A minibinder against a DinB-like protein from Flavobacteriales

The surface that the binder covered on this DinB-like domain-containing protein was a stretch of helices bordered by loops. It offered aromatic and aliphatic side chains, histidines, several lysines and some exposed backbone.

The target sequence: MTEAQILSRQLDKARELTRWYLSLMKTCDPYKTFEFDGKRFNSVIWEVGHLAMSENFLVNYLTYGPATKEDWFKQFAMGGDNKVTEEYPDFKEVLNSFKQIHNSTIEHINSLTDQDLDKPTKKEFNVADIKTVRDVIIHAIRHESIHTGHLGWLCKLHGVKSV

The 82-residue starting binder: GKYLAEKAFNALAKKLLPILKEAWKTLDGEEGMEKIEAKLAEAGMTAEDLMDQAYDSWDPDDDDDDDDDNGMALFIAIDALQ

Predicted structure:
Amino acid sequence: MTEAQILSRQLDKARELTRWYLSLMKTCDPYKTFEFDGKRFNSVIWEVGHLAMSENFLVNYLTYGPATKEDWFKQFAMGGDNKVTEEYPDFKEVLNSFKQIHNSTIEHINSLTDQDLDKPTKKEFNVADIKTVRDVIIHAIRHESIHTGHLGWLCKLHGVKSV
Amino acid sequence: GKYLAEKAFNALAKKLLPILKEAWKTLDGEEGMEKIEAKLAEAGMTAEDLMDQAYDSWDPDDDDDDDDDNGMALFIAIDALQ
């Protein structure tokens, strides 16, 4: 396997656990928020929308791949207060984008050469010493896993017994 | 949400980026976030306003690499930490 193929496999393996947690909550209300000590935690739809938006920017855009712009992406840029009367898009639309972006991302990463991986990111953003295409893909793998963990907690909050 | 004039927004983003980078580098997240929140308050912005304006300024079809597009860099930096 090439380095790019190893990286794409790592990202796709991280997504498998995300898909598993989502499958455990298939009948749960994805818009429901939970509170503890006056603080609201992100909903399932926020976590899915955030992963779709972030994969689009952290992988596809920064690695010279097929980035898109959806009007709703910015609704999932900041976590926290989801007490919303805010008009999130339909969850089916968000979930479809989540799936389609990931398929494009994996295809794109699999096409990268070692020279491509050494290129600077398309935009310098000056955080975490992420400088190369390789670096940002490594971070994207870590980022997915953080949100997989959030979905694990959401499973418990929804009363799912598997975690 | 509150939008600033384009020059003012870019100048704000330019000030916020080094605060975030330093906080990450030194693991002084609490102090770093306090400084960022203070700058936002001075500008009359929330963090959500900041991210909305930064996102709205991005054009994925624009190959013109502006040397002063600090808003998009800030959006990506904050998203990377979310």
């Amino acid at each position: 396997m090439t380095e790019a193929q190893i990286l794409s496999r790592q990202l796709d393996k991280a997504r498998e656990l995300t898909r598993w947690y989502l499958s455990l909550m298939k009948t749960c209300d994805p818009y429901k928020t939970f509170e503890f000590d006056g603080k609201r935690f992100n909903s399932v739809i926020w976590e899915v929308g955030h992963l779709a938006m972030s994969e689009n920017f952290l992988v596809n855009y920064l690695t010279y791949g097929p980035a898109t712009k959806e009007d709703w992406f910015k609704q999932f840029a900041m976590g926290g207060d989801n007490k919303v009367t805010e008009e999130y898009p339909d969850f089916k639309e968000v979930l479809n984008s989540f799936k389609q972006i990931h398929n494009s991302t994996i295809e794109h990463i699999n096409s990268l050469t070692d020279q491509d991986l050494d290129k600077p990111t398309k935009k310098e953003f000056n955080v975490a010493d992420i400088k190369t295409v390789r670096d940002v893909i490594i971070h994207a793998i870590r980022h997915e896993s953080i949100h997989t963990g959030h979905l694990g907690w959401l499973c418990k909050l929804h009363g799912v017994k598997s975690v | 949400g509150k939008y600033l004039a384009e020059k003012a927004f870019n100048a704000l983003a330019k000030k916020l980026l080094p605060i975030l980078k330093e906080a990450w580098k030194t693991l002084d997240g609490e102090e770093g976030m306090e400084k960022i929140e203070a700058k936002l308050a001075e500008a009359g912005m929330t963090a959500e306003d900041l991210m909305d304006q930064a996102y709205d300024s991005w054009d994925p079809d624009d190959d013109d690499d502006d040397d002063d597009d600090n808003g998009m860099a800030l959006f990506i930096a904050i998203d990377a930490l979310q």

Every structure and effect here came from a computational model, so each is a plausible prediction that no experiment has checked. Each mutant was built on the current lead, initially the starting binder, and compared with it.

We began with p.Tyr55Gln/p.Asp63Glu, which the model said weakened the interface. In the binder's third helix, Tyr55 had rested against target Phe57, Lys69, Phe73 and Lys74 and hydrogen-bonded to the Glu70 backbone, while loop residue Asp63 had no steady partner. The mutant could not be placed reliably. Losing the aromatic ring was the likelier cause, though the pair was not separated.

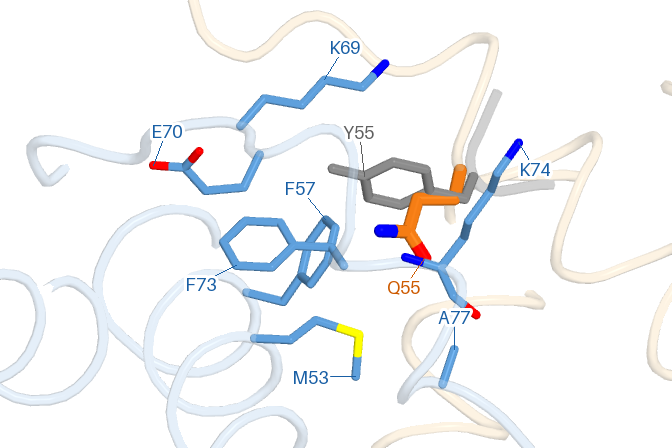
Binder p.Tyr55Gln near target Phe57, Lys69, Phe73 and Lys74, with the old side chain gray, the new one orange and target residues blue. Each close-up shows one of several predicted models, with close polar atoms joined by dashes; the text goes by what most predictions agree on, which may be fewer bonds.

Next came p.Lys21Glu/p.Ala47Val/p.Ala77Ser, and the predicted hold was about the same. Binder position 21, in the first helix, still touched target Asn126. Val47, in the third, reached further onto target Met78, while Ser77, in the fourth, kept target Val127 but lost Phe125. Small gains and losses may have cancelled, and the lead stayed.

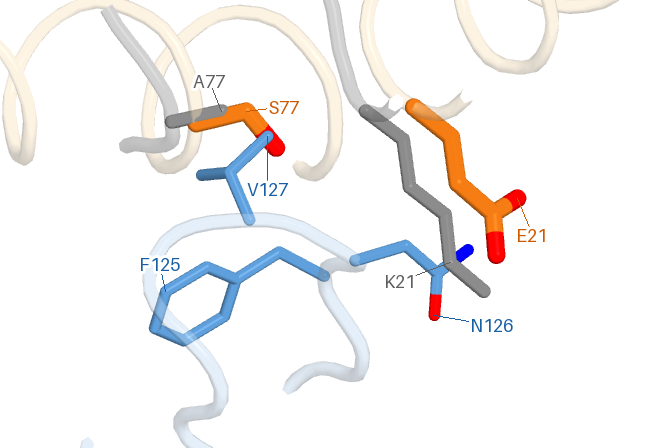
Binder p.Ala77Ser and p.Lys21Glu beside target Phe125, Asn126 and Val127.

For p.Lys21Glu/p.Ile76Ala, the interface was predicted to bind better. Binder Glu21 now hydrogen-bonded to both the side chain and backbone of target Asn126. In the fourth helix, Ile76 had touched target Tyr61, Leu62, Lys123 and Phe125, whereas Ala76 sat against Phe57 and Phe125. Since Glu21 had lacked those bonds in the previous mutant, the smaller residue may have let the binder settle differently. Both mutations entered the lead.

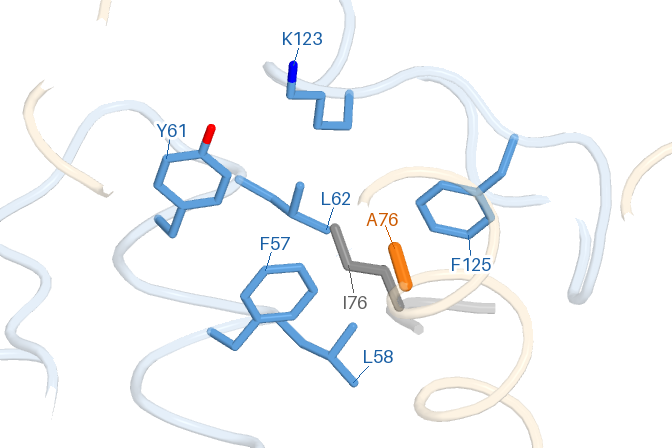
Binder p.Ile76Ala among target Phe57, Tyr61, Leu62, Lys123 and Phe125.

Next to the current lead, p.Tyr55Gln/p.Ala77Lys was computed to bind far worse, and no dependable arrangement emerged. The binder had again lost its ring beside target Phe73 and Lys74. It had also acquired a long, charged side chain where alanine met the hydrophobic target residues Phe125 and Val127. Either could have done the damage.

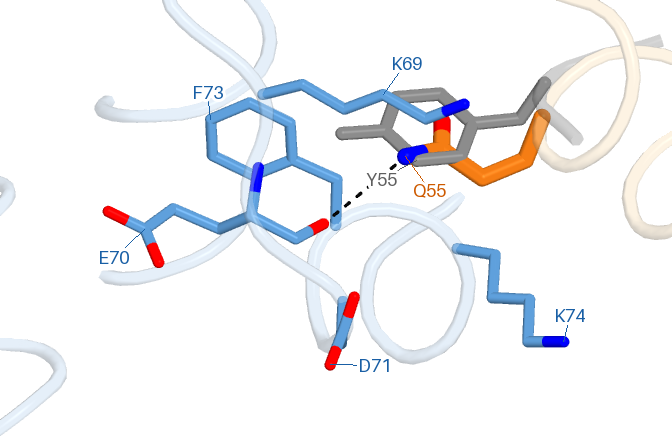
Binder p.Tyr55Gln beside target Lys69, Glu70, Phe73 and Lys74.

The model said p.Trp58Val/p.Gln82Gly greatly weakened the interface. The binder's loop residue Trp58 had spanned target Phe57, Tyr61, Ala67 and Lys69. Valine kept only Phe57 and the backbone hydrogen bond to Lys69. At the binder's tip, Gly82 retained a backbone bond to target His147 and added one to His50, so losing the broad indole ring seemed the likelier problem.

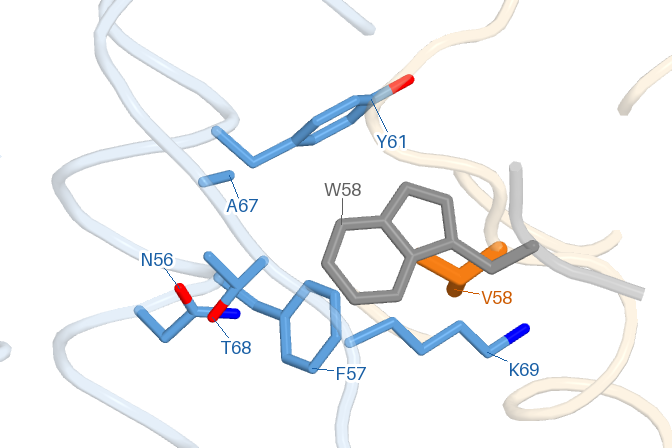
Binder p.Trp58Val facing target Phe57, Tyr61, Ala67 and Lys69.

With p.Glu21Thr/p.Tyr55Phe/p.Phe75Lys, the expected hold was far looser. The model found no convincing placement, so we could judge only what had been removed. That was the glutamate bonded to target Asn126, the tyrosine hydroxyl, and a fourth-helix ring lying on target Met53, Phe57 and Ala77. A lysine on that hydrophobic patch was probably costly, but it was not tested alone.

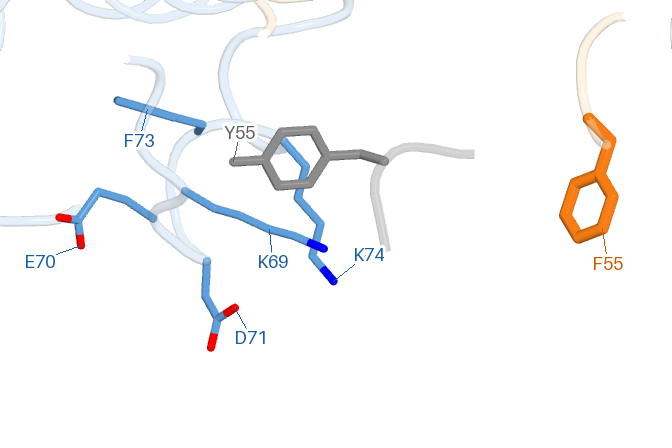
Binder p.Tyr55Phe, laid onto the earlier design's pose, near target Lys69, Glu70, Phe73 and Lys74.

For p.Tyr55Phe/p.Phe75Leu, the modelled interface bound worse. Binder Phe55 still lay against target Phe73 and Lys74, but the hydrogen bond to the Glu70 backbone disappeared along with the hydroxyl. Binder Leu75 kept target Phe57 while losing Met53 and Ala77. Even these conservative swaps each gave something up, which suggested that hydrophobicity alone was not enough.

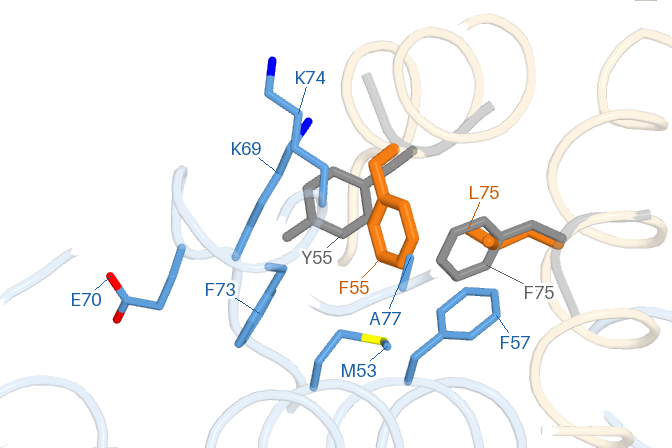
Binder p.Tyr55Phe and p.Phe75Leu with target Met53, Phe57, Glu70, Phe73 and Ala77.

Against the current lead, p.Ala76Lys/p.Ala80Lys was predicted to bind far worse, with no trustworthy pose. Both alanines had faced the target from the fourth helix, Ala76 against target Phe57 and Phe125, and Ala80 against His139. These close quarters probably had neither room for two lysines nor a way to satisfy their charges.

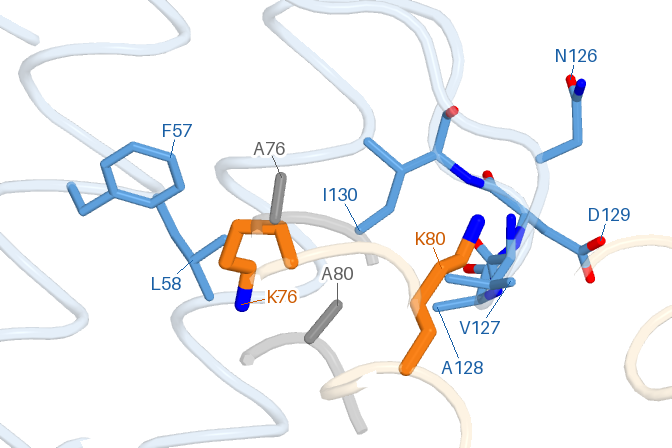
Binder p.Ala80Lys and p.Ala76Lys, laid onto the earlier design's pose, near target Phe57, Leu58, Val127 and Ile130.

The model said p.Ala5Asp/p.Asp63Glu/p.Met72Ile strengthened the interface, and all three were carried forward. In the fourth helix, Ile72 kept methionine's contact with target Phe57 and added Lys123. Binder position 5 had no steady contact either way, and Glu63 lost the salt bridge that aspartate had made with target Lys122. The branched isoleucine may have fitted more snugly, but the contacts explained the gain only in part.

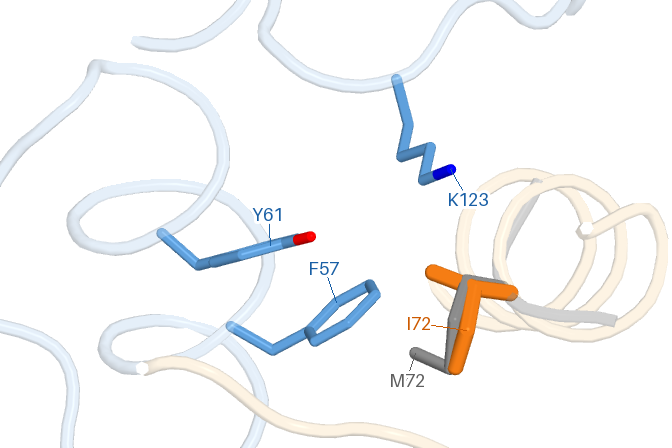
Binder p.Met72Ile beside target Phe57, Tyr61 and Lys123.

After p.Glu48Ile/p.Ala80Ser, the predicted hold was neither clearly tighter nor looser. In the third helix, Ile48 exchanged a salt bridge to target Lys83 for packing against Met78, Asn82, Lys83 and Val84, perhaps an even trade. Binder Ser80 kept the backbone hydrogen bond to target His139, which suggested that another small residue could fit there. Neither mutation was retained.

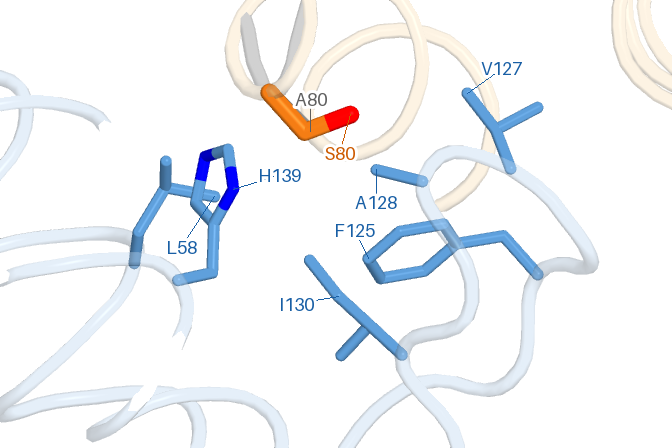
Binder p.Ala80Ser near target Leu58, Val127, Ile130 and His139.

For p.Asp62Glu/p.Ala77Lys, the computed interface bound far worse. In the binder's loop, position 62 lost only a glancing contact with target Lys122. Binder Lys77 kept target Val127 but lost Phe125, and Glu21 lost its hydrogen bonds to Asn126. Both mutants carrying this lysine had now done badly, suggesting that it disturbed the target's loop, although it never appeared alone.

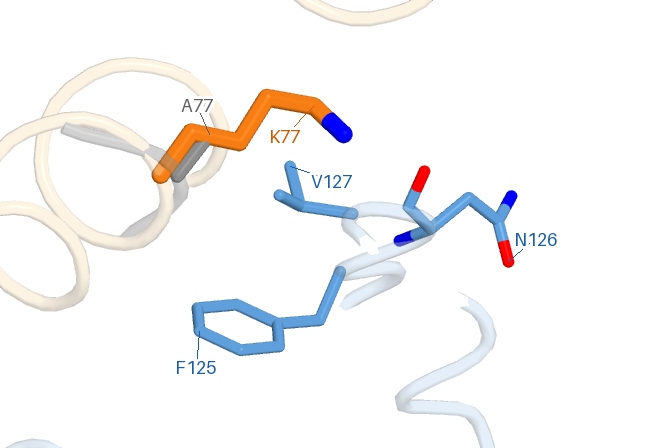
Binder p.Ala77Lys against target Phe125, Asn126 and Val127.

Compared with the current lead, p.Asp65Asn/p.Asp79Ile was expected to bind better, and it became the new lead. In the fourth helix, Asp79 had hydrogen-bonded to target Ser54 while lying against Met53 and Leu58. Isoleucine gave up the bond, kept all three neighbors and added target Ala77. Removing a charge from these greasy surroundings plausibly outweighed the lost bond. Binder Asn65 only grazed target Lys123, though nearby Asp62 gained a hydrogen bond to target Tyr61.

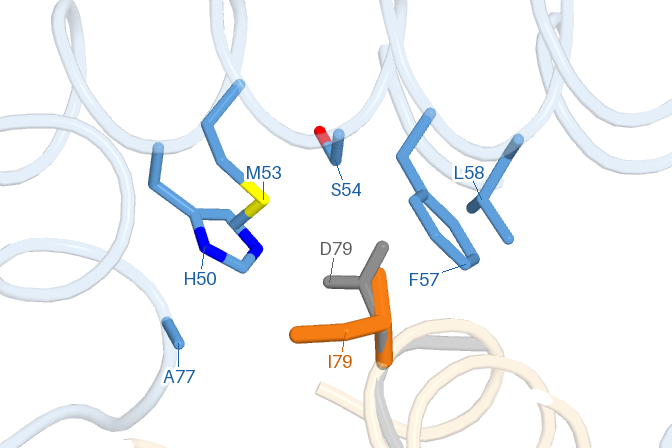
Binder p.Asp79Ile among target Met53, Ser54, Leu58 and Ala77.

The model said p.Tyr55Lys/p.Gln82Tyr sharply weakened the interface. Binder Tyr82 gained contacts with target Trp46 and Met78 and kept the backbone bond to His147. Lys55, however, touched only target Lys74, a like charge, and lost the tyrosine's contacts with Lys69, Glu70 and Phe73. A new ring at the tip apparently could not compensate.

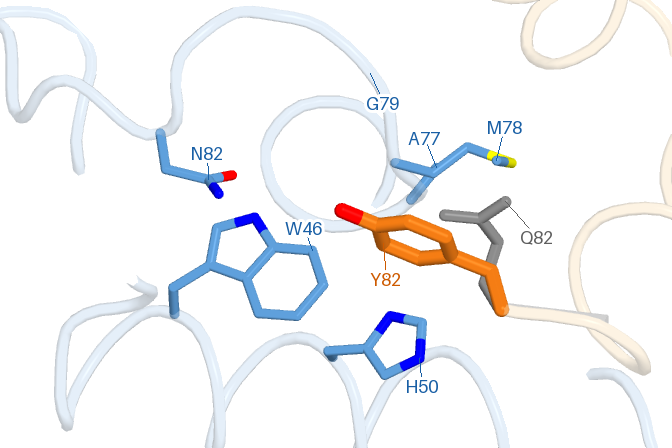
Binder p.Gln82Tyr near target Trp46, His50 and Met78.

With p.Ala47Leu/p.Asp64Pro, the predicted hold was tighter, and both joined the lead. Binder Leu47 offered a larger hydrophobic side chain to target Met78. In the loop, Pro64 kept aspartate's contact with target Tyr64 and added Lys122, while binder Pro60 gained a backbone hydrogen bond to that same lysine. Proline may have steadied the loop in a useful shape, though its share of the gain was unknown.

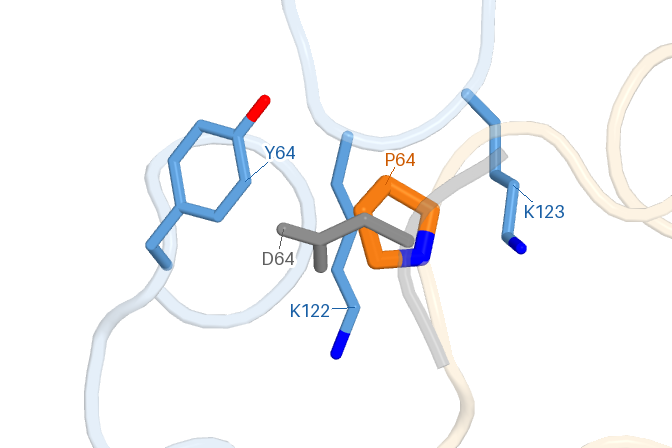
Binder p.Asp64Pro beside target Tyr64, Lys122 and Lys123.

For p.Glu21Pro/p.Pro60Leu/p.Ile72Tyr, the interface was modelled to bind far worse. Binder Pro21 lost the hydrogen bonds to target Asn126 and may have distorted its helix. Leu60 added target Thr68 but lost the backbone bond to Lys122, and Tyr72 left target Phe57 and Tyr61 for Lys123. With losses at all three sites, no single mutation could be blamed.

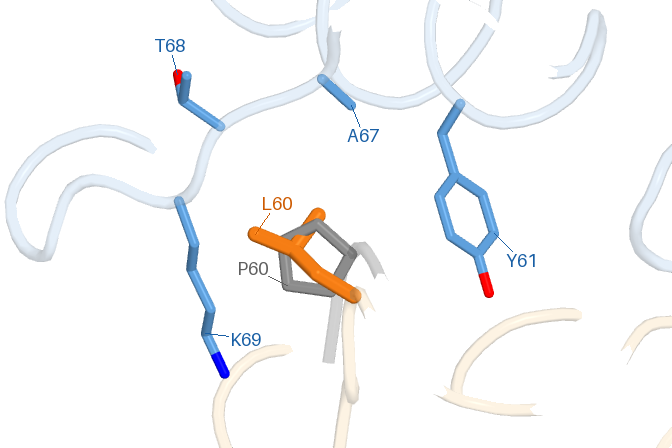
Binder p.Pro60Leu alongside target Tyr61, Ala67, Thr68 and Lys69.

The best design overall was therefore the lead that arose from p.Ala47Leu/p.Asp64Pro. It also carried p.Ala5Asp/p.Lys21Glu/p.Asp63Glu/p.Asp65Asn/p.Met72Ile/p.Ile76Ala/p.Asp79Ile. Its interface was modelled with confidence, and it was predicted to bind far better than the starting binder.

Its sequence: GKYLDEKAFNALAKKLLPILEEAWKTLDGEEGMEKIEAKLAEAGMTLEDLMDQAYDSWDPDDEPNDDDDNGIALFAAIIALQ

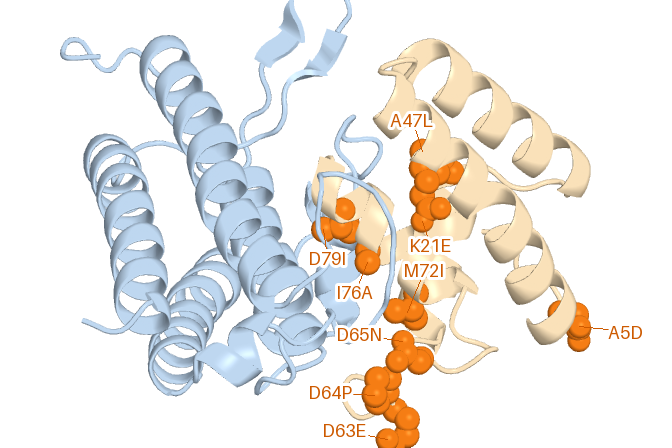
The whole final complex, with the target pale blue, the binder pale orange and side chains that differ from the start as orange spheres.

So what did this target want? The predictions favored aromatic anchors on the binder: Tyr55 against target Phe73 and Lys74 with its bond to the Glu70 backbone, Trp58 across target Phe57 and Tyr61, and Phe75 on target Phe57 and Ala77. Along the fourth helix they favored isoleucine at binder positions 72 and 79, with small residues at 76, 77 and 80, facing target Phe125, Val127 and His139.

Around that core, the predictions favored binder Glu21 bonding to target Asn126, Leu47 covering target Met78, and prolines at 60 and 64 in an acidic loop beside target Lys122 and Lys123. They argued against replacing the aromatic anchors, or putting lysine on the contact face of the fourth helix. Because the mutations always came in groups, each of these preferences remained an inference.